Target, a DUF552 domain-containing protein from a Candidatus Aenigmatarchaeota archaeon: MALRDFLPRKKEEVGEEEIKVIDEERVKEEEKIKIKIEKLVKSEDVDKIIRFARQMVVIVKTQELQKKDFGYMQTLIEKLKRNCKQNKIDIVGTQDGYLILAPSFVEIARE

Starting nanobody (VHH), numbered sequentially along the chain: DVQLVESGGGLVQPGGSLRLSCAASESIANFFGMAWYRQGPGEQRELVAVIVGLRNTNYADSVKGRFTISRDNAKNMVYLLMSNLRPEDTAVYYCNRGENGPWGQGTQVTVSS

Predicted starting complex, target first:
Amino acid sequence: MALRDFLPRKKEEVGEEEIKVIDEERVKEEEKIKIKIEKLVKSEDVDKIIRFARQMVVIVKTQELQKKDFGYMQTLIEKLKRNCKQNKIDIVGTQDGYLILAPSFVEIARE
Amino acid sequence: DVQLVESGGGLVQPGGSLRLSCAASESIANFFGMAWYRQGPGEQRELVAVIVGLRNTNYADSVKGRFTISRDNAKNMVYLLMSNLRPEDTAVYYCNRGENGPWGQGTQVTVSS
Repeated sequence: MALRDFLPRKKEEVGEEEIKVIDEERVKEEEKIKIKIEKLVKSEDVDKIIRFARQMVVIVKTQELQKKDFGYMQTLIEKLKRNCKQNKIDIVGTQDGYLILAPSFVEIARE
Repeated sequence: DVQLVESGGGLVQPGGSLRLSCAASESIANFFGMAWYRQGPGEQRELVAVIVGLRNTNYADSVKGRFTISRDNAKNMVYLLMSNLRPEDTAVYYCNRGENGPWGQGTQVTVSS
């Protein structure tokens, strides 16, 4: 099975106190990874989602379109996939109906 | 391109049950969502059931409580379990990914006494 449940937890590294303190001070402001939650409802949302996903992890809710217009949802998802490919953004669908988008410096672990 | 082949239709009496199957030529694990549609005589094709992921499902009001969509990614299959069938469920049933690709031949379901 290729699909997995969404939202890997934000990683926190735990180690020796000296190393941990130094890493936290140096990384705290500059290496926090943002996760943004967005809805996919209309074509303009694709552009917005891609702009965020170049810099941070984006979780995309598709629930509204699943109910209202499944065909349009798939059209927007295909547009989103093409833009992800063009921008080196990884994209995966979860088993609960979300999409996860990750910038090139974030790996979505599979299996 | 993905080939989708519907099967499992037939003639059934009102109140009966059928399970439709949709076989895919490629791994459906890569598909975010799958749907069943139907087209009655002289009618437009209408959405019947949607599954997004493995368990996020939605149904047309006319079939809610009677039909169940499911998928088995290991077998590359999508199913529609139809229960308590009514004459108005008579149609050709199609599976599809929504916006893309050609439609298959479908599978005929006829509910008649």

All structures and effects on binding described here were computed by a prediction model, and none was measured at the bench.

## Mutant 1: positions 53 and 58

The starting nanobody served as the first template, meaning the best design so far, and received Gly53→Asn and Asn58→Ile in CDR2. Gly53 had grazed target Thr94 and Gln95, and Asn58 had lightly touched target Gln66 and Lys67. Predicted affinity was far lower, and both edits were dropped. The mutant could not be placed reliably on the target, so no contacts showed which edit was responsible.

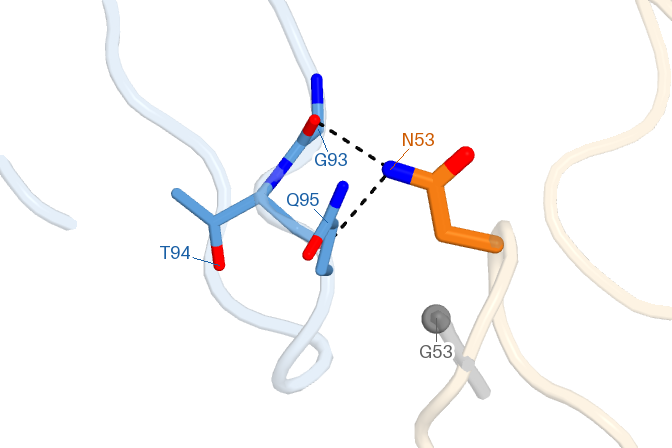
Gly53→Asn beside target Gly93, Thr94 and Gln95, with the old residue in gray, the new one in orange and target residues in blue. In every panel, a dashed line is a polar contact in that particular model; the text follows the consensus of the predictions, so the two can differ.

## Mutant 2: position 96

Asn96→Arg changed a CDR3 residue that only brushed target Phe70. Predicted affinity stayed about the same, and the template was kept. The arginine found no lasting partner, which suggested that this side chain contributed little to the interface.

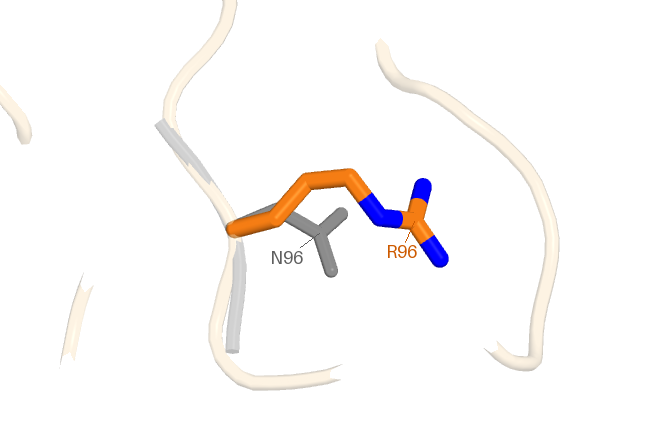
Asn96→Arg, with no target residue near enough to be drawn.

## Mutant 3: position 50

Val50→Thr altered a CDR2 residue that rested against Phe70 on a target helix. This was a far better predicted binder and became the template. Thr50 kept the Phe70 contact and added a hydrogen bond to target Gln66. Binder Asn56 now bonded to Gln66 through its backbone, while its side chain reached the backbone of target Asp96. Threonine has nearly the shape of valine, so it probably supplied a useful hydroxyl without disturbing the packing.

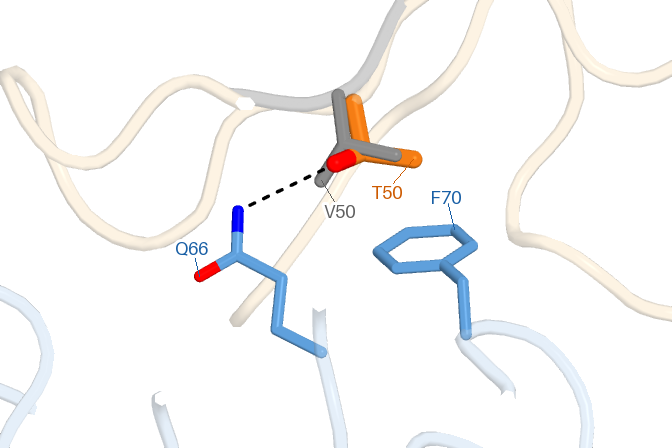
Val50→Thr with target Gln66 and Phe70.

## Mutant 4: positions 54 and 97

Leu54→Phe in CDR2 was paired with Arg97→Ile in CDR3. Leu54 lay against target Gln95, their backbones joined by a hydrogen bond, and the backbone of Arg97 bonded to target Gln74. Predicted affinity was essentially unchanged, and neither edit was retained. Phe54 preserved both Gln95 contacts, whereas Ile97 made no consistent contact. The bond from binder position 97 appeared dispensable, at least in this pairing.

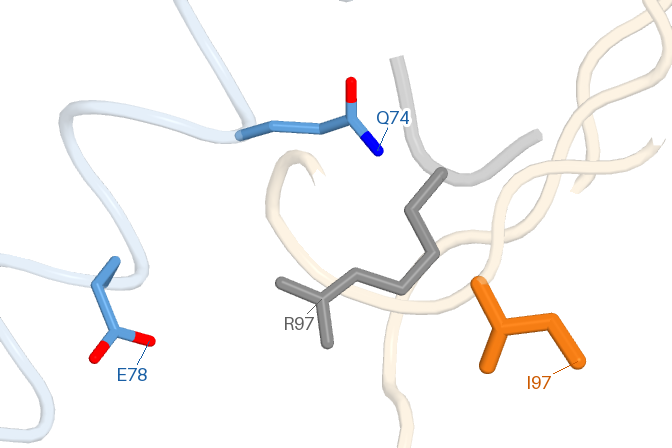
Arg97→Ile near target Gln74 and Glu78.

## Mutant 5: position 52

Val52→Tyr replaced a CDR2 side chain nestled among target Gln66, Met73 and Gly97. Predicted affinity decreased sharply, and valine stayed. No dependable binding arrangement emerged. A plausible explanation is that a site suited to a compact, nonpolar side chain could not accept a large ring with a polar tip.

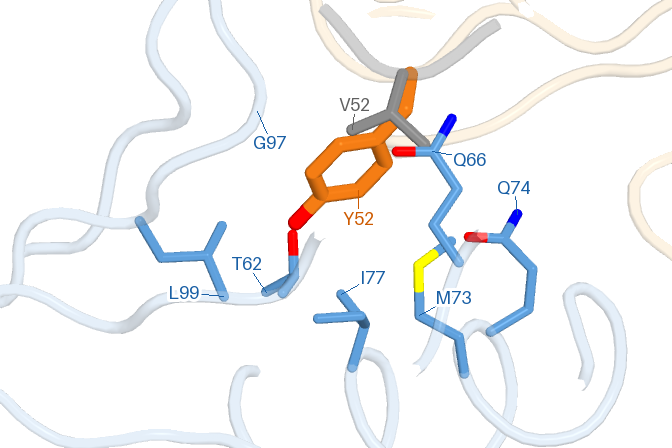
Val52→Tyr among target residues including Gln66, Met73 and Gly97.

## Mutant 6: positions 55 and 57

Arg55→Leu and Thr57→Tyr were made together in CDR2. Arg55 had formed a salt bridge with target Asp96, while Thr57 just reached target Gln66. The result was a poorer predicted binder and was set aside. Leu55 leaned on target Gln95 and shared a backbone hydrogen bond with it, but Tyr57 held no stable contact, and binder Val52 lost its packing against target Gly97. Removing the charge pair may have been costly, although the two edits were not separated.

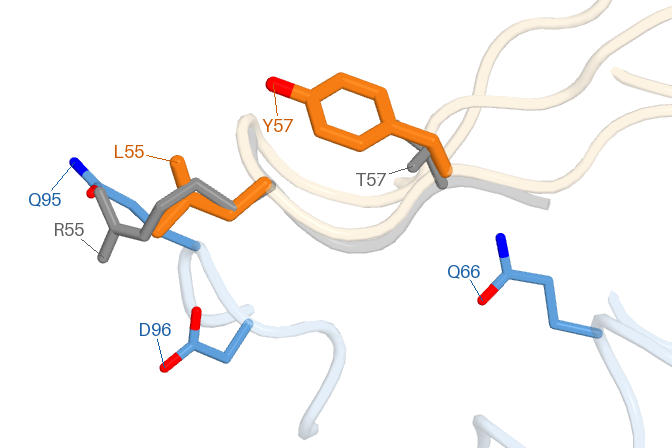
Arg55→Leu and Thr57→Tyr with target Gln66, Gln95 and Asp96.

## Mutant 7: position 53

Gly53→Ser added a small side chain where the binder had skimmed target Thr94 and Gln95. Predicted affinity was lower, so the template kept glycine. Ser53 hydrogen-bonded to the backbones of both residues and pressed against target Gln95 and Asp96. However, the backbone bond between binder Leu54 and target Gln95 disappeared, as did the bond from binder Thr50 to target Gln66. The new contacts seemed to come at the expense of more valuable ones.

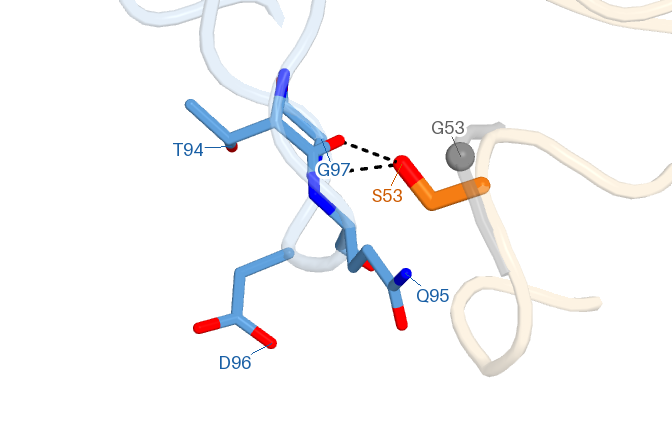
Gly53→Ser beside target Thr94, Gln95, Asp96 and Gly97.

## Mutant 8: position 54

Leu54→Val shortened the residue that met target Gln95 through both packing and a backbone hydrogen bond. The mutant was a comparable predicted binder and was not carried forward. Val54 maintained both interactions, as phenylalanine had, suggesting that the backbone mattered more here than the size of the nonpolar side chain.

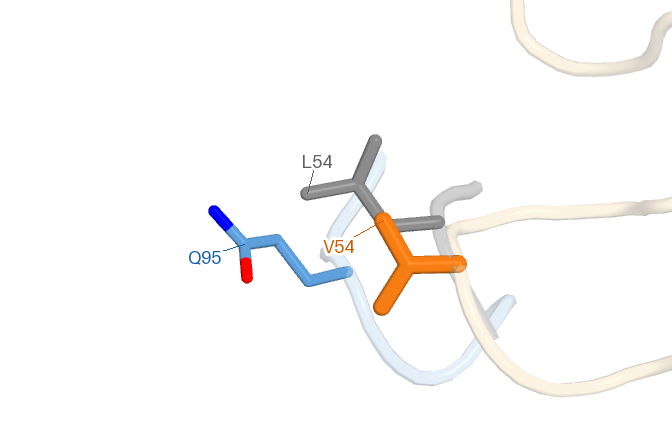
Leu54→Val against target Gln95.

## Mutant 9: position 33

Gly33→Asn changed a CDR1 residue whose backbone hydrogen-bonded to target Gln74. A large decrease in predicted affinity followed, and the edit was discarded. Asn33 bonded to Gln74 and, along with binder Leu47, contacted target Phe70, while binder Arg97 lost its bond to Gln74. These contacts did not explain so large an effect, though glycine may have allowed a closer approach to the target helix.

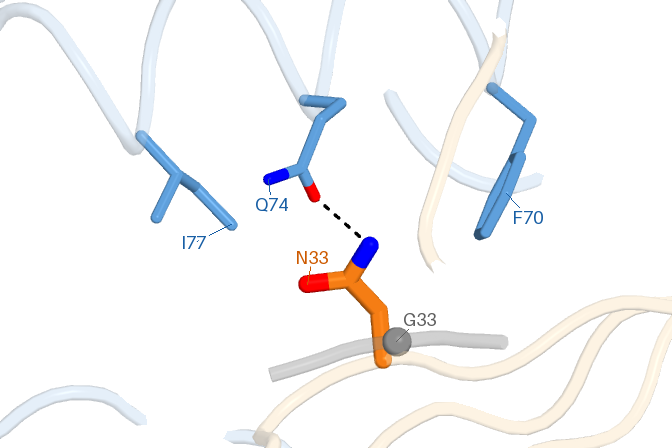
Gly33→Asn with target Phe70, Gln74 and Ile77.

## Mutant 10: positions 32 and 56

Phe32→Trp in CDR1 was combined with Asn56→Ser in CDR2. Phe32 sat in a pocket lined by target Thr62, Ile77, Gly93, Gly97, Tyr98 and Leu99. Asn56 bonded to target Gln66 and the backbone of target Asp96. Predicted affinity increased, and both edits entered the template.

Trp32 kept the pocket contacts, reached target Met73 and hydrogen-bonded to Thr62. Ser56 gave up Asp96 and held Gln66 through both backbone and side chain. The backbone of binder Leu54 also gained a bond to target Gln95, and binder Asn58 settled against Gln66. An aromatic ring bearing a hydrogen-bond donor plausibly suited the pocket, but the gain could not be assigned to either edit alone.

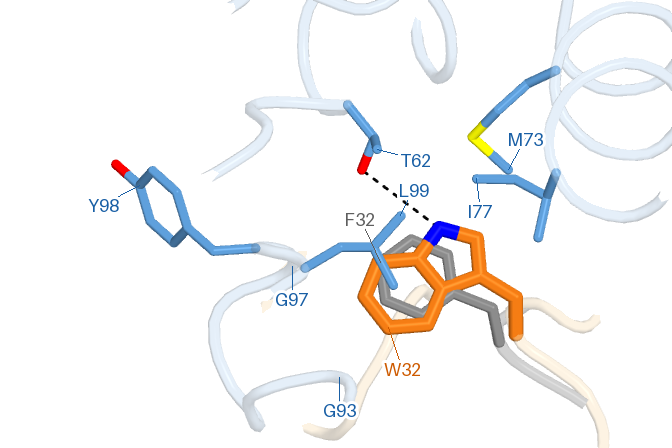
Phe32→Trp surrounded by target Thr62, Met73, Ile77, Gly93, Gly97, Tyr98 and Leu99.

## Mutant 11: position 52

Val52→Asn put an amide where valine lay against target Gln66 and Met73. This was a much poorer predicted binder, leaving the template as it was. The model gave no trustworthy complex. Since asparagine is close to valine in size, the position probably depended on nonpolar character or branched shape as well as compactness.

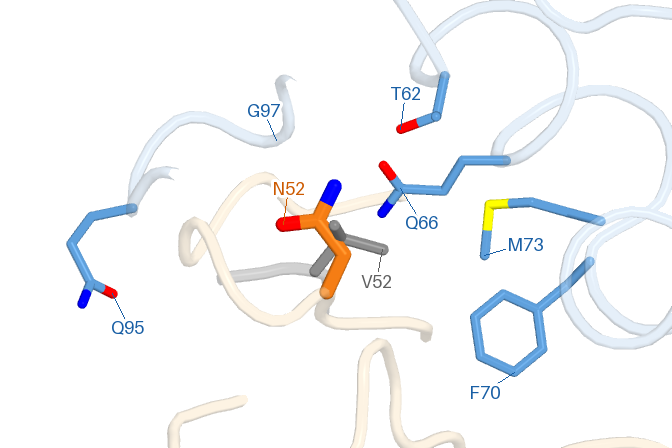
Val52→Asn laid onto the template's pose, near target residues including Gln66, Phe70 and Met73.

## Mutant 12: position 57

Thr57→Ser removed a methyl group from a residue in marginal contact with target Gln66. Predicted affinity decreased, and threonine was retained. Ser57 touched Gln66 just as lightly, while binder Leu54 lost its extra bond to target Gln95 and binder Arg55 gained one. The contacts offered no clear cause, although the branched threonine may have helped CDR2 hold its shape.

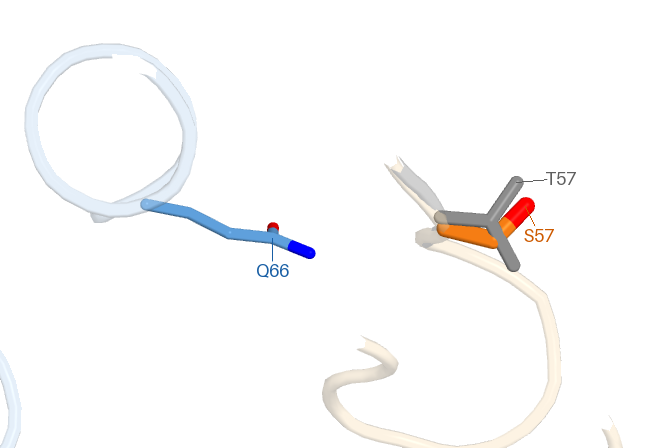
Thr57→Ser near target Gln66.

## Mutant 13: position 53

Gly53→Arg introduced a long, charged side chain where glycine had made only glancing contact with target Thr94 and Gln95. There was little change in predicted affinity, and the edit was not adopted. Arg53 lay along both residues and hydrogen-bonded to the backbone of target Gly93. Unlike serine, it left the backbone bond between binder Leu54 and Gln95 intact, which may be why it was tolerated despite its size.

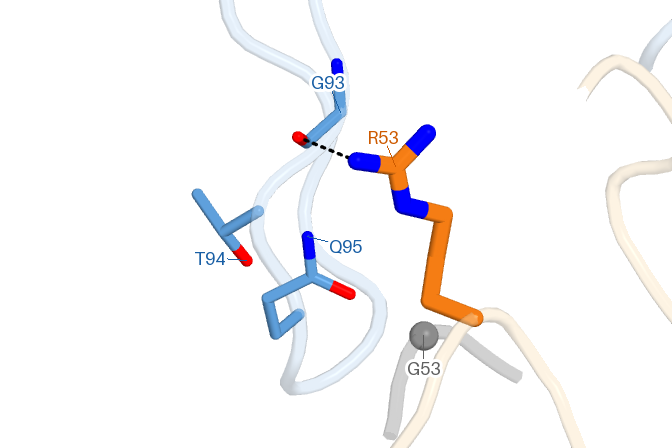
Gly53→Arg alongside target Gly93, Thr94 and Gln95.

## Mutant 14: position 32

Trp32→Tyr exchanged the ring that filled the target pocket and bonded to its Thr62. Predicted affinity was higher, and this mutant became the template. Tyr32 kept that bond and contacted target Thr62, Met73, Ile77, Gly93 and Leu99. It no longer packed against target Gly97 or Tyr98, but it hydrogen-bonded to the Gly97 backbone. A tyrosine hydroxyl can both donate and accept, so it likely satisfied two polar groups while the ring covered the nonpolar lining.

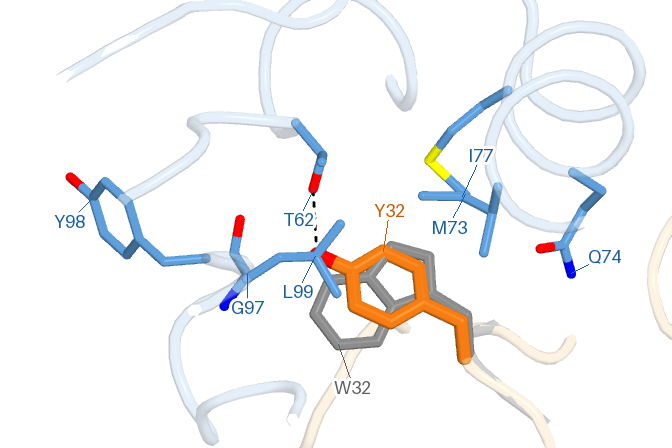
Trp32→Tyr among target residues including Thr62, Met73, Ile77, Gly97 and Leu99.

## Mutant 15: position 58

Asn58→Leu replaced a polar CDR2 residue resting on target Lys67. The mutant had lower predicted affinity and was dropped. Leu58 contacted both target Gln66 and Lys67, and binder Val52 regained its contact with target Gly97. The added packing did not account for the decrease, but leucine may have been a poor match for two polar neighbors.

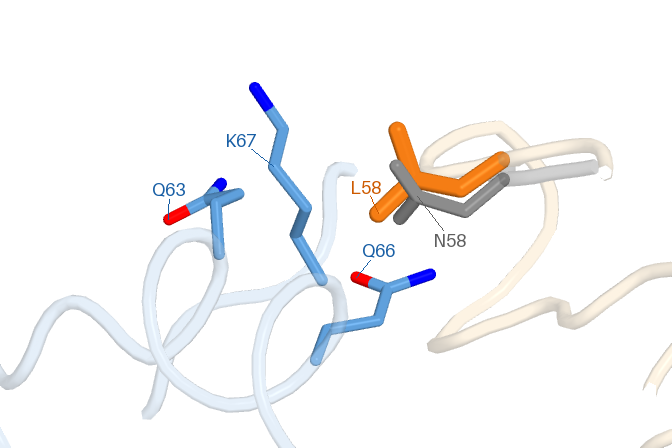
Asn58→Leu with target Gln63, Gln66 and Lys67.

## Mutant 16: positions 50 and 52

Thr50→Trp and Val52→Thr changed two residues facing the target's helical surface. Thr50 bonded to target Gln66 and touched target Phe70, while Val52 sat against target Gln66 and Met73. Predicted affinity decreased greatly, and neither edit was kept. The binder had no reliable placement. Crowding by tryptophan, loss of the Thr50 hydroxyl and added polarity at position 52 were all possible causes.

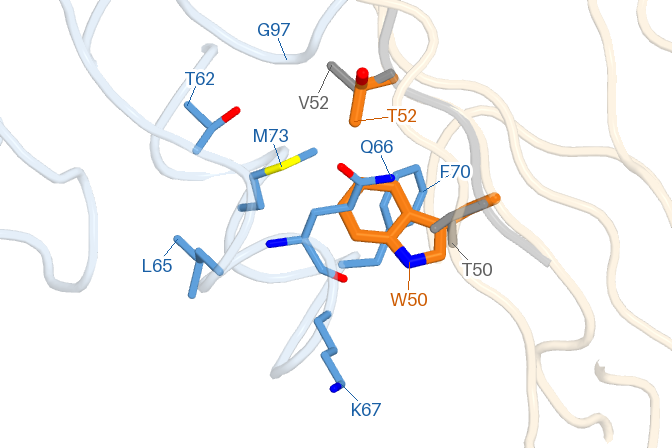
Thr50→Trp and Val52→Thr laid onto the template's pose, near target residues including Gln66, Phe70 and Met73.

## Mutant 17: positions 53 and 54

Gly53→Tyr was made together with Leu54→Asn. Gly53 had brushed target Thr94 and Gln95, and Leu54 had held Gln95 through packing and backbone hydrogen bonds. The pair produced a far poorer predicted binder, so the template stood.

Tyr53 contacted target Gly93 and Thr94 and bonded to the backbones of target Thr94 and Tyr98. Asn54 still touched Gln95, but a side-chain bond replaced the backbone pairing. The binder shifted, and its Tyr32 gained a bond to target Gln66 while losing the bond to target Gly97 and the packing against target Thr62 and Leu99. Together, the edits probably pulled this anchor partly out of its pocket.

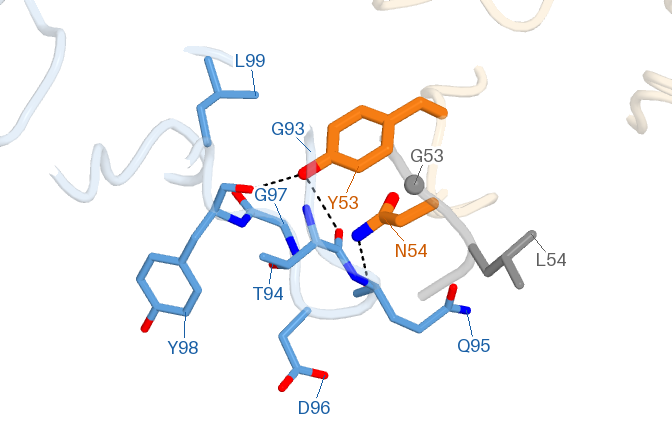
Gly53→Tyr and Leu54→Asn beside the target segment from Gly93 to Leu99.

## Final design and target preferences

The best design was mutant 14, a far better predicted binder than the starting nanobody, with a confidently modelled interface. Its net edits were Phe32→Tyr, Val50→Thr and Asn56→Ser.

Final sequence: DVQLVESGGGLVQPGGSLRLSCAASESIANFYGMAWYRQGPGEQRELVATIVGLRSTNYADSVKGRFTISRDNAKNMVYLLMSNLRPEDTAVYYCNRGENGPWGQGTQVTVSS

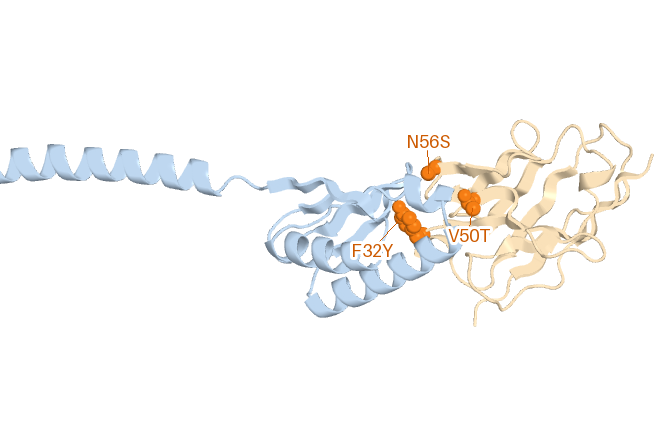
The final complex, with the target in pale blue, the binder in pale orange and side chains that differ from the start as orange spheres.

The predictions favored an interface carried by CDR1 and CDR2, with little dependence on the CDR3 side chains tested. At binder position 32 they favored an aromatic anchor able to hydrogen-bond, with tyrosine reaching both target Thr62 and the Gly97 backbone. Against the target helix they favored glycine at 33, a compact nonpolar valine at 52, and threonine at 50 to contact both Phe70 and Gln66. Binder Ser56 also bonded to Gln66, although its own contribution was never isolated.

Along the target loop, the favored designs kept the backbone bond between binder position 54 and target Gln95, which leucine, valine and phenylalanine all supported. They also retained binder Arg55 opposite target Asp96, as well as binder Thr57 and Asn58.

The predictions argued against bulky or polar replacements at 52, asparagine at 33, serine at 57, leucine at 58, and edits at 53 or 54 that broke the backbone pairing. Extra contacts alone were a poor guide, since several mutants gained them while predicted affinity decreased.